Designing a minibinder for a bacterial MmcQ/YjbR family protein

A tyrosine sits in a loop of the target, a bacterial MmcQ/YjbR family DNA-binding protein, amid other aromatic rings and several lysines. A 65-residue helical binder is modelled against this site. Every structure here, and every effect on binding, is predicted by computation rather than measured.

Target sequence: MPLSFADVREMALALPGVGEGTSYGTPALKLGKKMLARLKEDGETLVIKLGFDERDMLMEAAPESFFITEHYRAYPYVLVRLAHVHPPTLRRLIEQAWREAAPKRLLQAFEGRGSASPKAGAAPLRRSRVRRPCAG

Starting binder sequence: GYVFEEILRRMKEKGIDFDEAMFEFVDENPEAFEKLVAKYGGDPKAVYKALKKMVEAYEAAEAAQ

In silico complex, binder last:
């Protein structure tokens, strides 16, 4: 099924400290003041923060999903066609943007939730959605 | 310079980060941005990096007061 901004919102708001606001009258997802992503005015394109090199690699690998316009040539962001992008890829990109924006204390809290679970002998976690992301 | 000061003003007045402030400035002032790109050898990525470094240095100096 094609992704929508509602799916992006759900993925992003699951991350610690992420909130929703607006930018130029469209929804934006931020960590404090730091922009992670925003919806373009067409309602179908997500703008997400991503380093210059990785965005160029994604545009080469999947140009039907990832692109930039002339305006974005100067910024570490990539434009994503939500109807075409592979959902696990978008989830990874959202989490990566959050990791790059998050202060150390927030990263440690996020990773600590995962670390605490393995020490307890892989006890089943009934406290929803505890994940252990890759370090760094 | 004018561009650096405008970006800082937007950050302070609107409570937004460097990226959003630069995005807003360039959207409203494309000619000023193209002049900067020309100064950096036609490399818009270099413009972003230079301005971000200047803002970071300014903020570090302000925190040291």
């Amino acid at each position: 099924m094609p992704l929508s901004f509602a799916d992006v919102r759900e993925m992003a708001l699951a991350l610690p400290g992420v909130g929703e606001g607006t930018s130029y009258g469209t929804p934006a997802l931020k960590l404090g003041k730091k922009m992670l992503a925003r919806l373009k005015e067409d309602g179908e394109t997500l703008v997400i923060k991503l380093g210059f090199d990785e965005r160029d690699m994604l545009m080469e690998a999947a140009p039907e999903s990832f692109f930039i316009t002339e305006h974005y040539r100067a910024y570490p962001y990539v434009l994503v066609r939500l109807a075409h992008v592979h959902p696990p890829t978008l989830r990874r990109l959202i989490e990566q943007a959050w990791r790059e924006a998050a202060p150390k204390r927030l990263l440690q809290a996020f990773e600590g939730r995962g670390s605490a679970s393995p020490k307890a002998g892989a006890a089943p976690l009934r406290r929803s959605r505890v994940r252990r992301p890759c370090a760094g | 310079g004018y561009v650096f000061e405008e970006i800082l003003r937007r950050m302070k007045e609107k409570g937004i980060d460097f990226d959003e402030a630069m995005f807003e400035f360039v959207d409203e002032n494309p000619e000023a941005f193209e002049k900067l790109v020309a100064k950096y050898g036609g490399d818009p990525k270099a413009v972003y990096k230079a301005l971000k470094k200047m803002v970071e240095a300014y903020e570090a100096a302000e925190a040291a007061q």

That tyrosine is the target's Y75. Each mutant is made from the working design, the best binder so far, and compared with it. All mutations are in the binder.

1. What does M22R do in helix 2, where the methionine rests against the target's Y75? Predicted affinity decreases sharply, and the mutant has no reliable placement on the target. A flexible, nonpolar side chain suits an aromatic ring, whereas arginine probably brings a charge that is costly to bury.

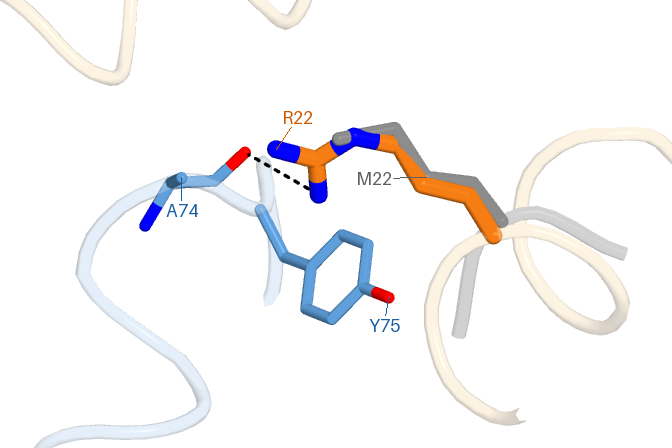
M22R beside the target's A74 and Y75, with the old side chain gray, the new one orange and target residues blue. In every panel, a dashed line is a polar contact in that particular model; the discussion ignores those that don't recur across predictions.

2. How does D17I fare, given that this loop aspartate lies against the target's K33 and K34 and hydrogen-bonds to the backbone of M35? It is predicted to destabilize the complex greatly, leaving the binding mode uncertain. Isoleucine likely makes a poor neighbor for lysines that previously faced a negative charge.

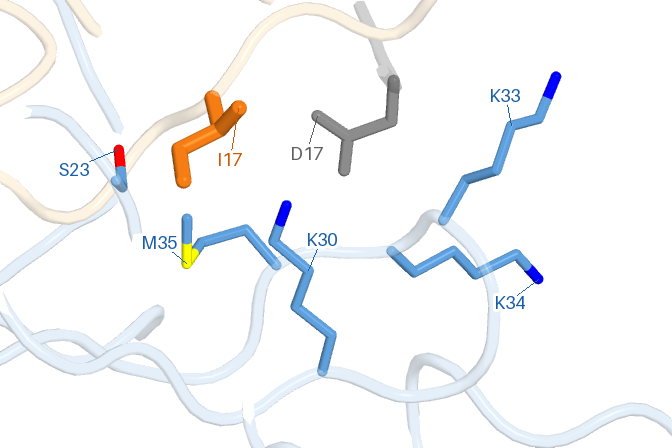
D17I laid onto the earlier pose, near the target's K33, K34 and M35.

3. Does E34P matter, when this helix 3 glutamate has no lasting contact with the target? The mutation is computed to be unfavorable. Proline makes no steady contact either, and the binder's P44 loses touch with the target's R73. Lacking a backbone NH, proline may distort the helix and shift the interface indirectly.

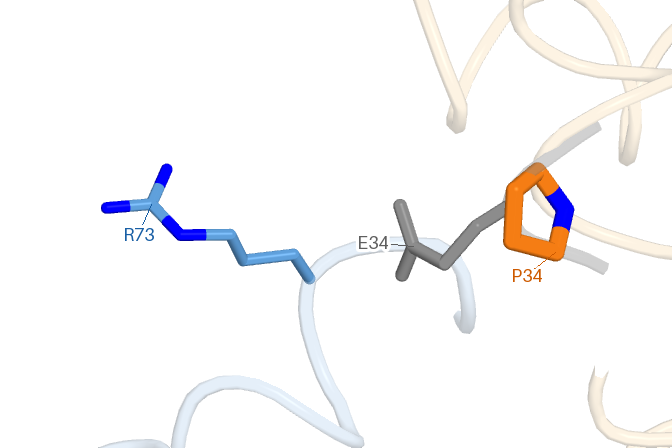
E34P, shown with the target's R73.

4. What happens when D17T, in the lysine-facing loop, joins Y48D, which replaces a helix 4 ring nestled against the target's F52, Y75 and P76? Predicted affinity falls steeply, and no dependable complex emerges. Removing the loop's charge and putting a carboxylate against nonpolar rings could both hurt, but their effects cannot be separated.

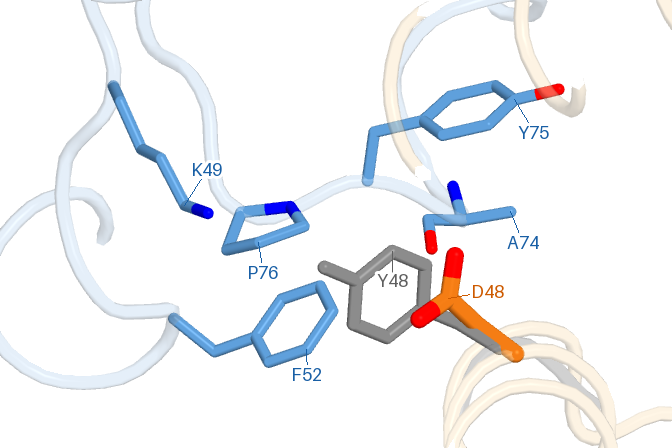
Y48D laid onto the earlier pose, near the target's F52, Y75 and P76.

5. Consider D17N, which keeps the shape of the aspartate bonded to the target's M35, with E24L, at a helix 2 residue that has a backbone hydrogen bond to the target's Y24: how do they fare? The pair is computed to be strongly unfavorable. N17 bonds to the target's K33 backbone instead, and L24 makes no stable contact. The binder's E20 also loses its hydrogen bond to the target's S23 and its salt bridge to K30. Removing acids from this lysine-rich edge may be the cause, though neither mutation is isolated.

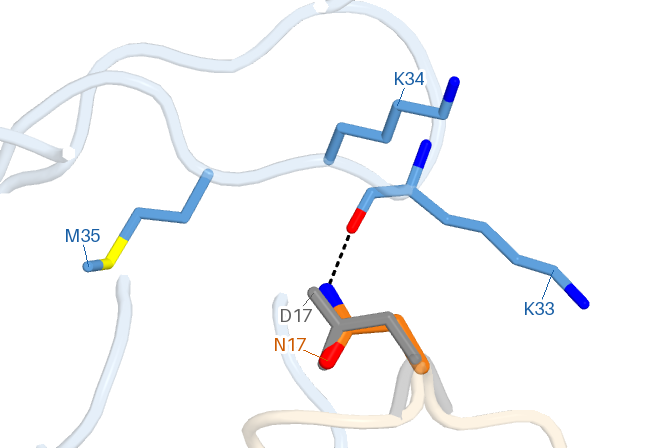
D17N near the target's K33, K34 and M35, with the old binder laid onto the new pose.

6. What follows from F23R and Y48Q, where helix 2's F23 meets the target's Y24, H71 and Y72, and Y48 meets its F52, Y75 and P76? Together they are predicted to destabilize the complex severely, and the binder's position becomes unclear. Polar groups replace aromatic rings, so lost hydrophobic packing at either site is a plausible explanation.

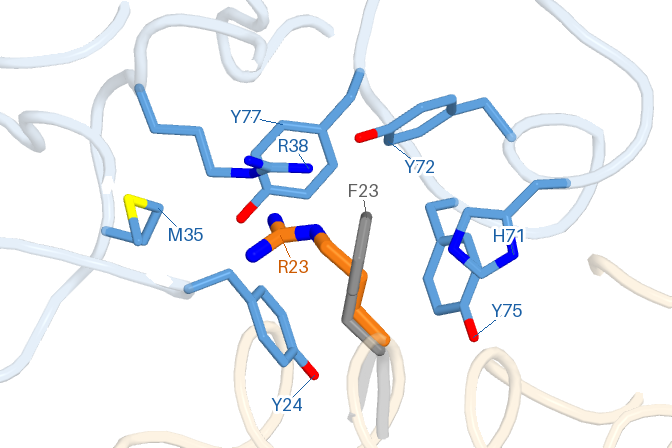
F23R laid onto the earlier pose, among the target's Y24, H71, Y72 and Y75.

7. How does D17I, beside the target's K33 and K34, behave alongside D27E, at a helix 2 position with no regular target contact? Predicted affinity drops a long way, with no trustworthy arrangement of the chains. D17I does this alone, so we learn little about D27E except that it offers no rescue.

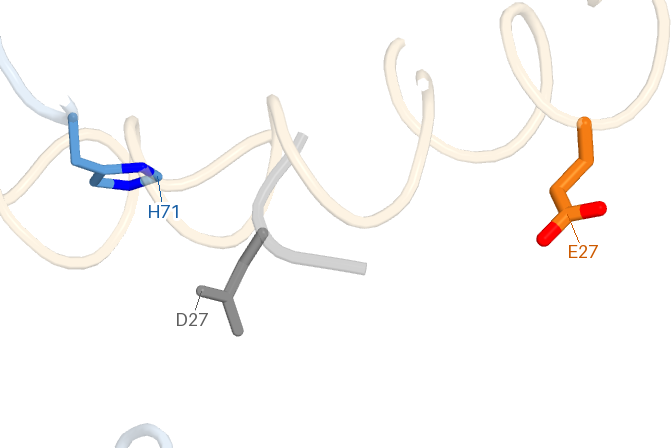
D27E laid onto the earlier pose, near the target's H71.

8. The binder's V37 in helix 3 makes no steady target contact, while its K52 in helix 4 lies near the like-charged K49 of the target, so what do V37A and K52E achieve? Predicted affinity decreases. Neither new residue engages the target, so reversing the charge yields no salt bridge. The contacts do not explain the loss, although alanine might weaken the binder's own packing.

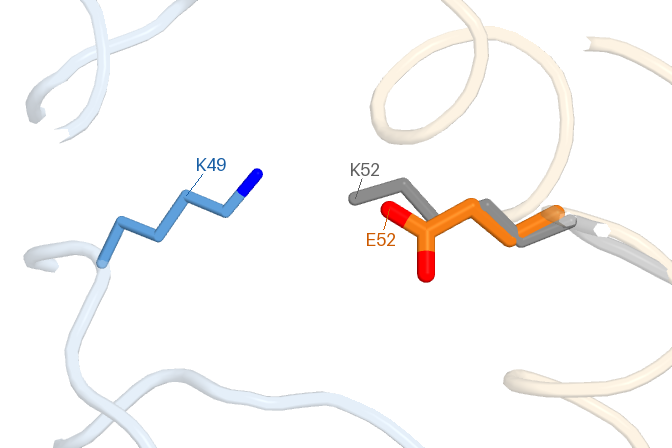
K52E, shown with the target's K49.

9. What about K49R and E56D in helix 4, where the binder's K49 leans on the target's F52 and its E56 has no persistent contact? This mutant is predicted to stabilize the complex and becomes the working design. R49 still meets F52, the shortened acid stays unengaged, and the binder's K52 no longer sits close to the target's K49. Reduced repulsion or arginine's flat end group may help, but neither mutation can be credited alone.

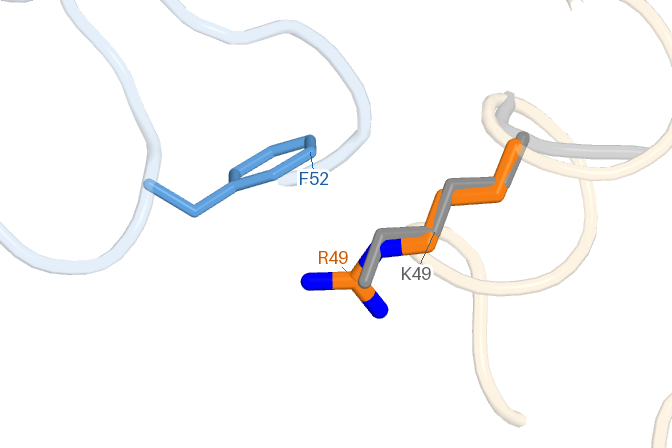
K49R beside the target's F52.

10. In helix 4, K45 touches the target's F52 and forms a salt bridge with its D56, but also lies near its positive R55: what is the net effect of K45V? It is computed to be unfavorable. Valine keeps the F52 contact while shedding both charge interactions, and the binder's R49 slips off F52. The salt bridge apparently outweighs the repulsion.

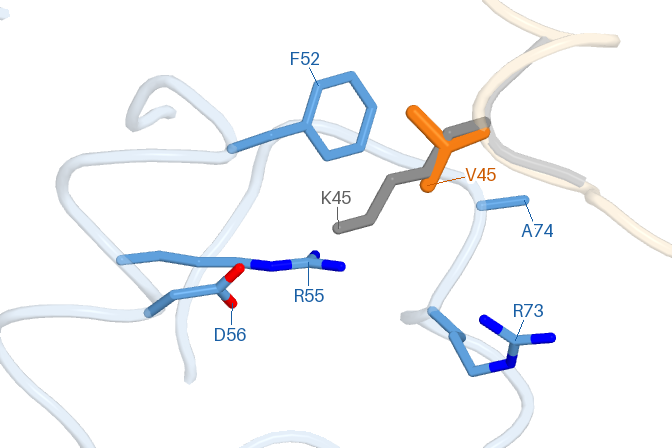
K45V near the target's F52, R55 and D56.

11. What does F23M do, now that the phenylalanine contacts the target's Y24, H71, Y72 and Y75? Predicted affinity increases, and F23M joins the working design. Methionine lies against the target's Y72, Y75 and Y77, giving up Y24 and H71. It stays nonpolar, unlike the earlier arginine, and its flexible chain may fit between the tyrosines better than a rigid ring.

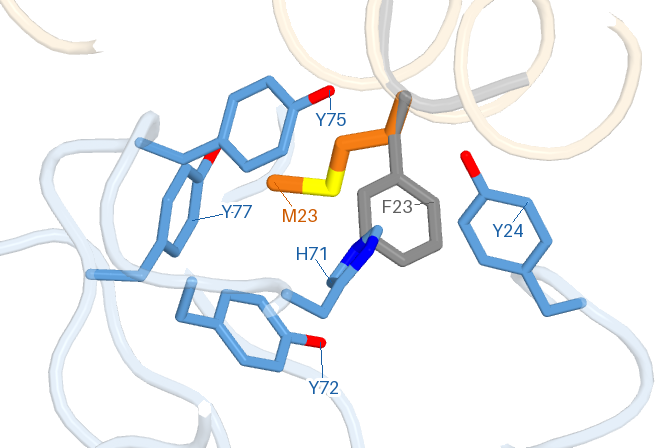
F23M among the target's Y24, H71, Y72, Y75 and Y77.

12. Helix 2's E20 has a hydrogen bond to the target's S23, a backbone hydrogen bond to Y24 and a salt bridge to K30, so how does E20Q fare? Predicted affinity is essentially unchanged, and the working design stands. Glutamine only grazes the target's S23, Y24, K33 and M35, and the binder's R49 leaves F52. Such polar bonds may gain little over bonds to water.

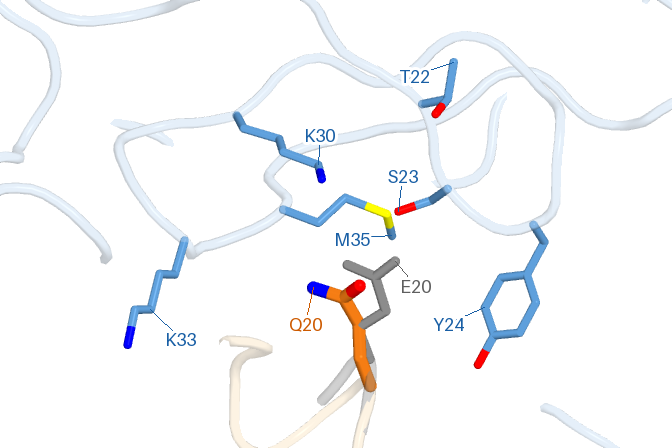
E20Q near the target's S23, Y24, K30, K33 and M35.

13. What does D19L bring to helix 2, where the aspartate pairs with the target's K49 and both touches and hydrogen-bonds to Y77? It is predicted to destabilize the complex. Leucine contacts the target's K49, Y75, P76 and Y77, while the binder's Y48 loses Y75 and its R49 loses F52. Broader packing seems not to repay the lost salt bridge and hydrogen bond.

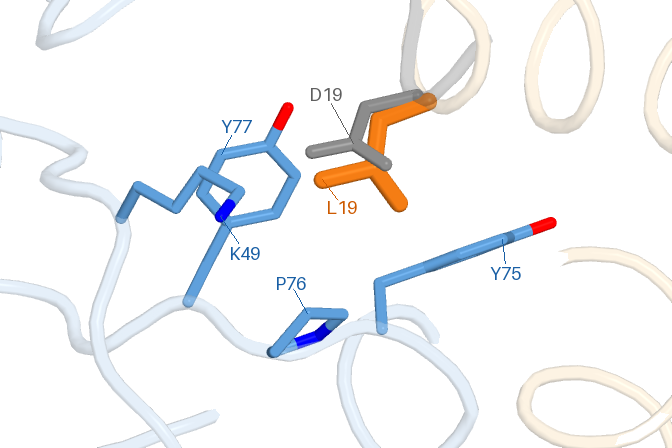
D19L near the target's K49, Y75, P76 and Y77.

14. How do D17E and P44V combine, with D17 touching the target's K34 and bonding to its M35 backbone, and helix 4's P44 resting on its R73 and A74? The pair is computed to be about neutral and is not kept. E17 lies along the target's K33 and K34 without the hydrogen bond, and V44 retains proline's partners. The binder's M23 and R49 lose the target's Y72 and F52, respectively. Every uncharged replacement of D17 came with a large predicted loss, so charge may matter more here than the hydrogen bond.

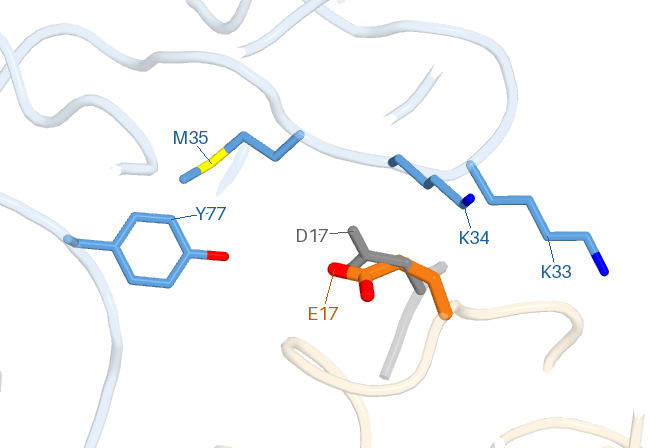
D17E near the target's K33, K34 and M35.

15. Does I16M make a difference in the loop, where isoleucine just brushes the target's K33? Predicted affinity holds level, so I16 stays. Methionine makes the same glancing contact, suggesting that this position is peripheral.

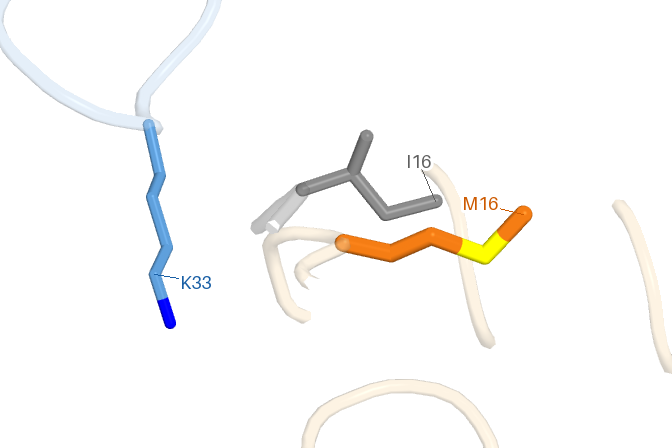
I16M beside the target's K33.

16. What results when M22R, at the target's Y75, is paired with E34A, at the helix 3 position that has no steady partner? The combination is computed to be highly unfavorable, with no convincing docked structure. This echoes M22R alone, so alanine's own effect remains unknown.

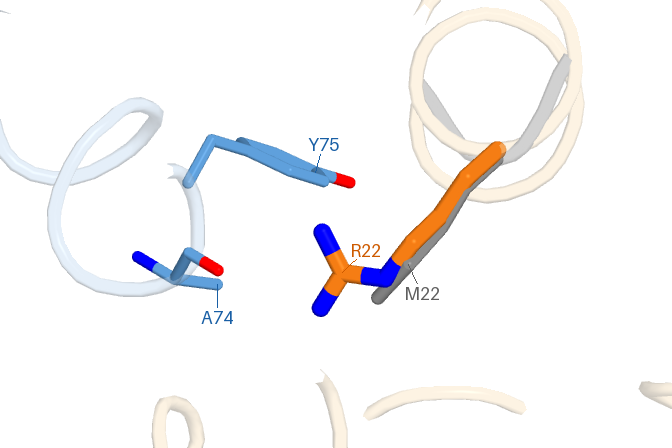
M22R laid onto the earlier pose, beside the target's A74 and Y75.

17. F33Y adds a hydroxyl to a helix 3 ring that sits against the target's A74, but with what effect? Predicted affinity hardly moves, and F33 is retained. Tyrosine only skims A74, while the binder's M23 and R49 again lose the target's Y72 and F52. The hydroxyl appears to find no partner.

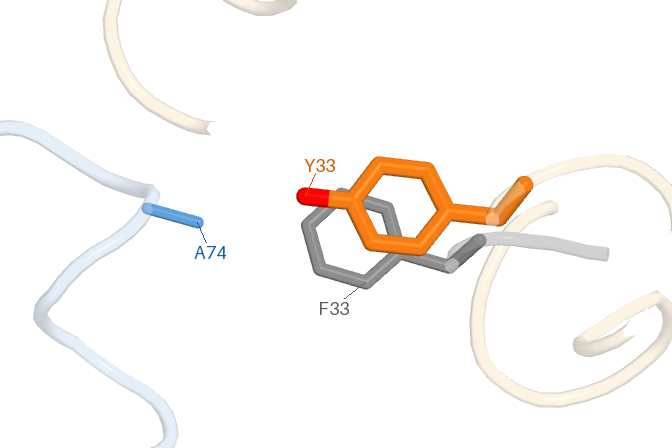
F33Y beside the target's A74.

18. What do M22Y and E24W accomplish, where M22 presses on the target's Y75 and E24 now only lightly meets its Y24? They are predicted to destabilize the complex greatly, and the binder finds no well-defined position. Large rings may crowd the surface, though either mutation could be responsible.

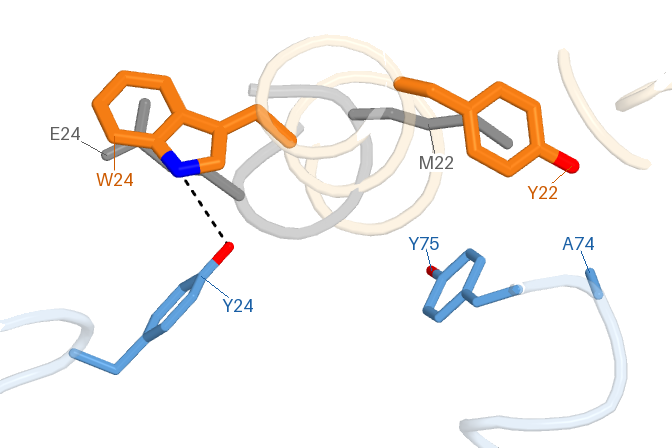
M22Y and E24W near the target's Y24, A74 and Y75.

19. How do P44L and K45R fare, where P44 meets the target's R73 and A74, and K45 meets its F52 and D56, close to R55? Predicted affinity increases, and both mutations enter the working design. L44 keeps proline's partners. R45 keeps lysine's, remains near R55 and adds a salt bridge to the target's D53, while the binder's R49 leaves F52. Arginine's broad charged group may span the acids, and leucine may suit the helix, but their shares are unknown.

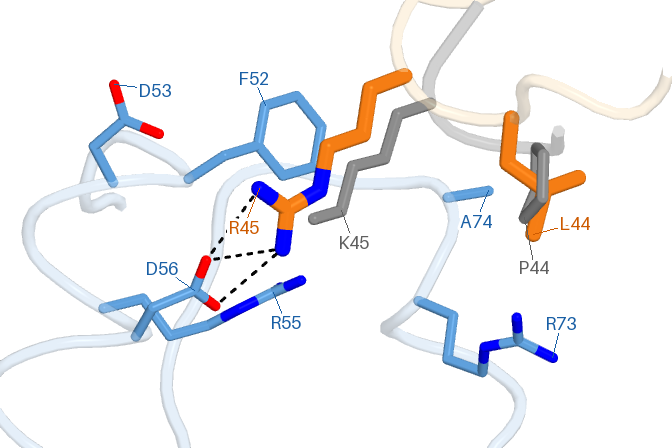
P44L and K45R near the target's F52, D53, R55, D56, R73 and A74.

The best design carries F23M, P44L, K45R, K49R and E56D. Its predicted affinity is far above that of the starting binder, and its interface is modelled with confidence.

Final binder sequence: GYVFEEILRRMKEKGIDFDEAMMEFVDENPEAFEKLVAKYGGDLRAVYRALKKMVDAYEAAEAAQ

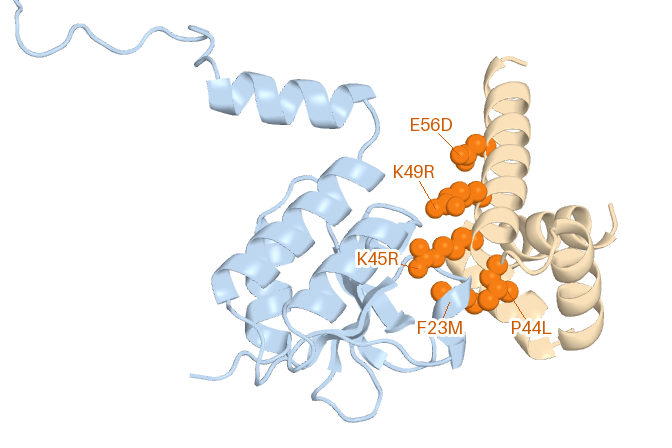
The final complex, with the target pale blue, the binder pale orange and side chains that differ from the start as orange spheres.

The predictions favor nonpolar side chains around the target's Y75. Methionines at binder positions 22 and 23 lie against it, with M23 also reaching the target's H71, Y72 and Y77 in the final model. The binder's Y48 covers the target's F52, Y75 and P76, though it was only ever changed alongside other residues. Its L44 rests on the target's R73 and A74.

Around this patch, the predictions favor matched charges: an acid at binder position 17 beside the target's K34, aspartate at 19 for the target's K49 and Y77, and a long positive side chain at 45 for the target's D53 and D56. Binder positions 16, 20 and 33 tolerate the conservative changes tried.

They argue against removing the charges at binder positions 17, 19 and 45, placing arginine at 22, or putting proline into helix 3 at 34. With less certainty, since these changes came in pairs, they also disfavor polar replacements at 23 and 48 and bulky rings at 22 and 24.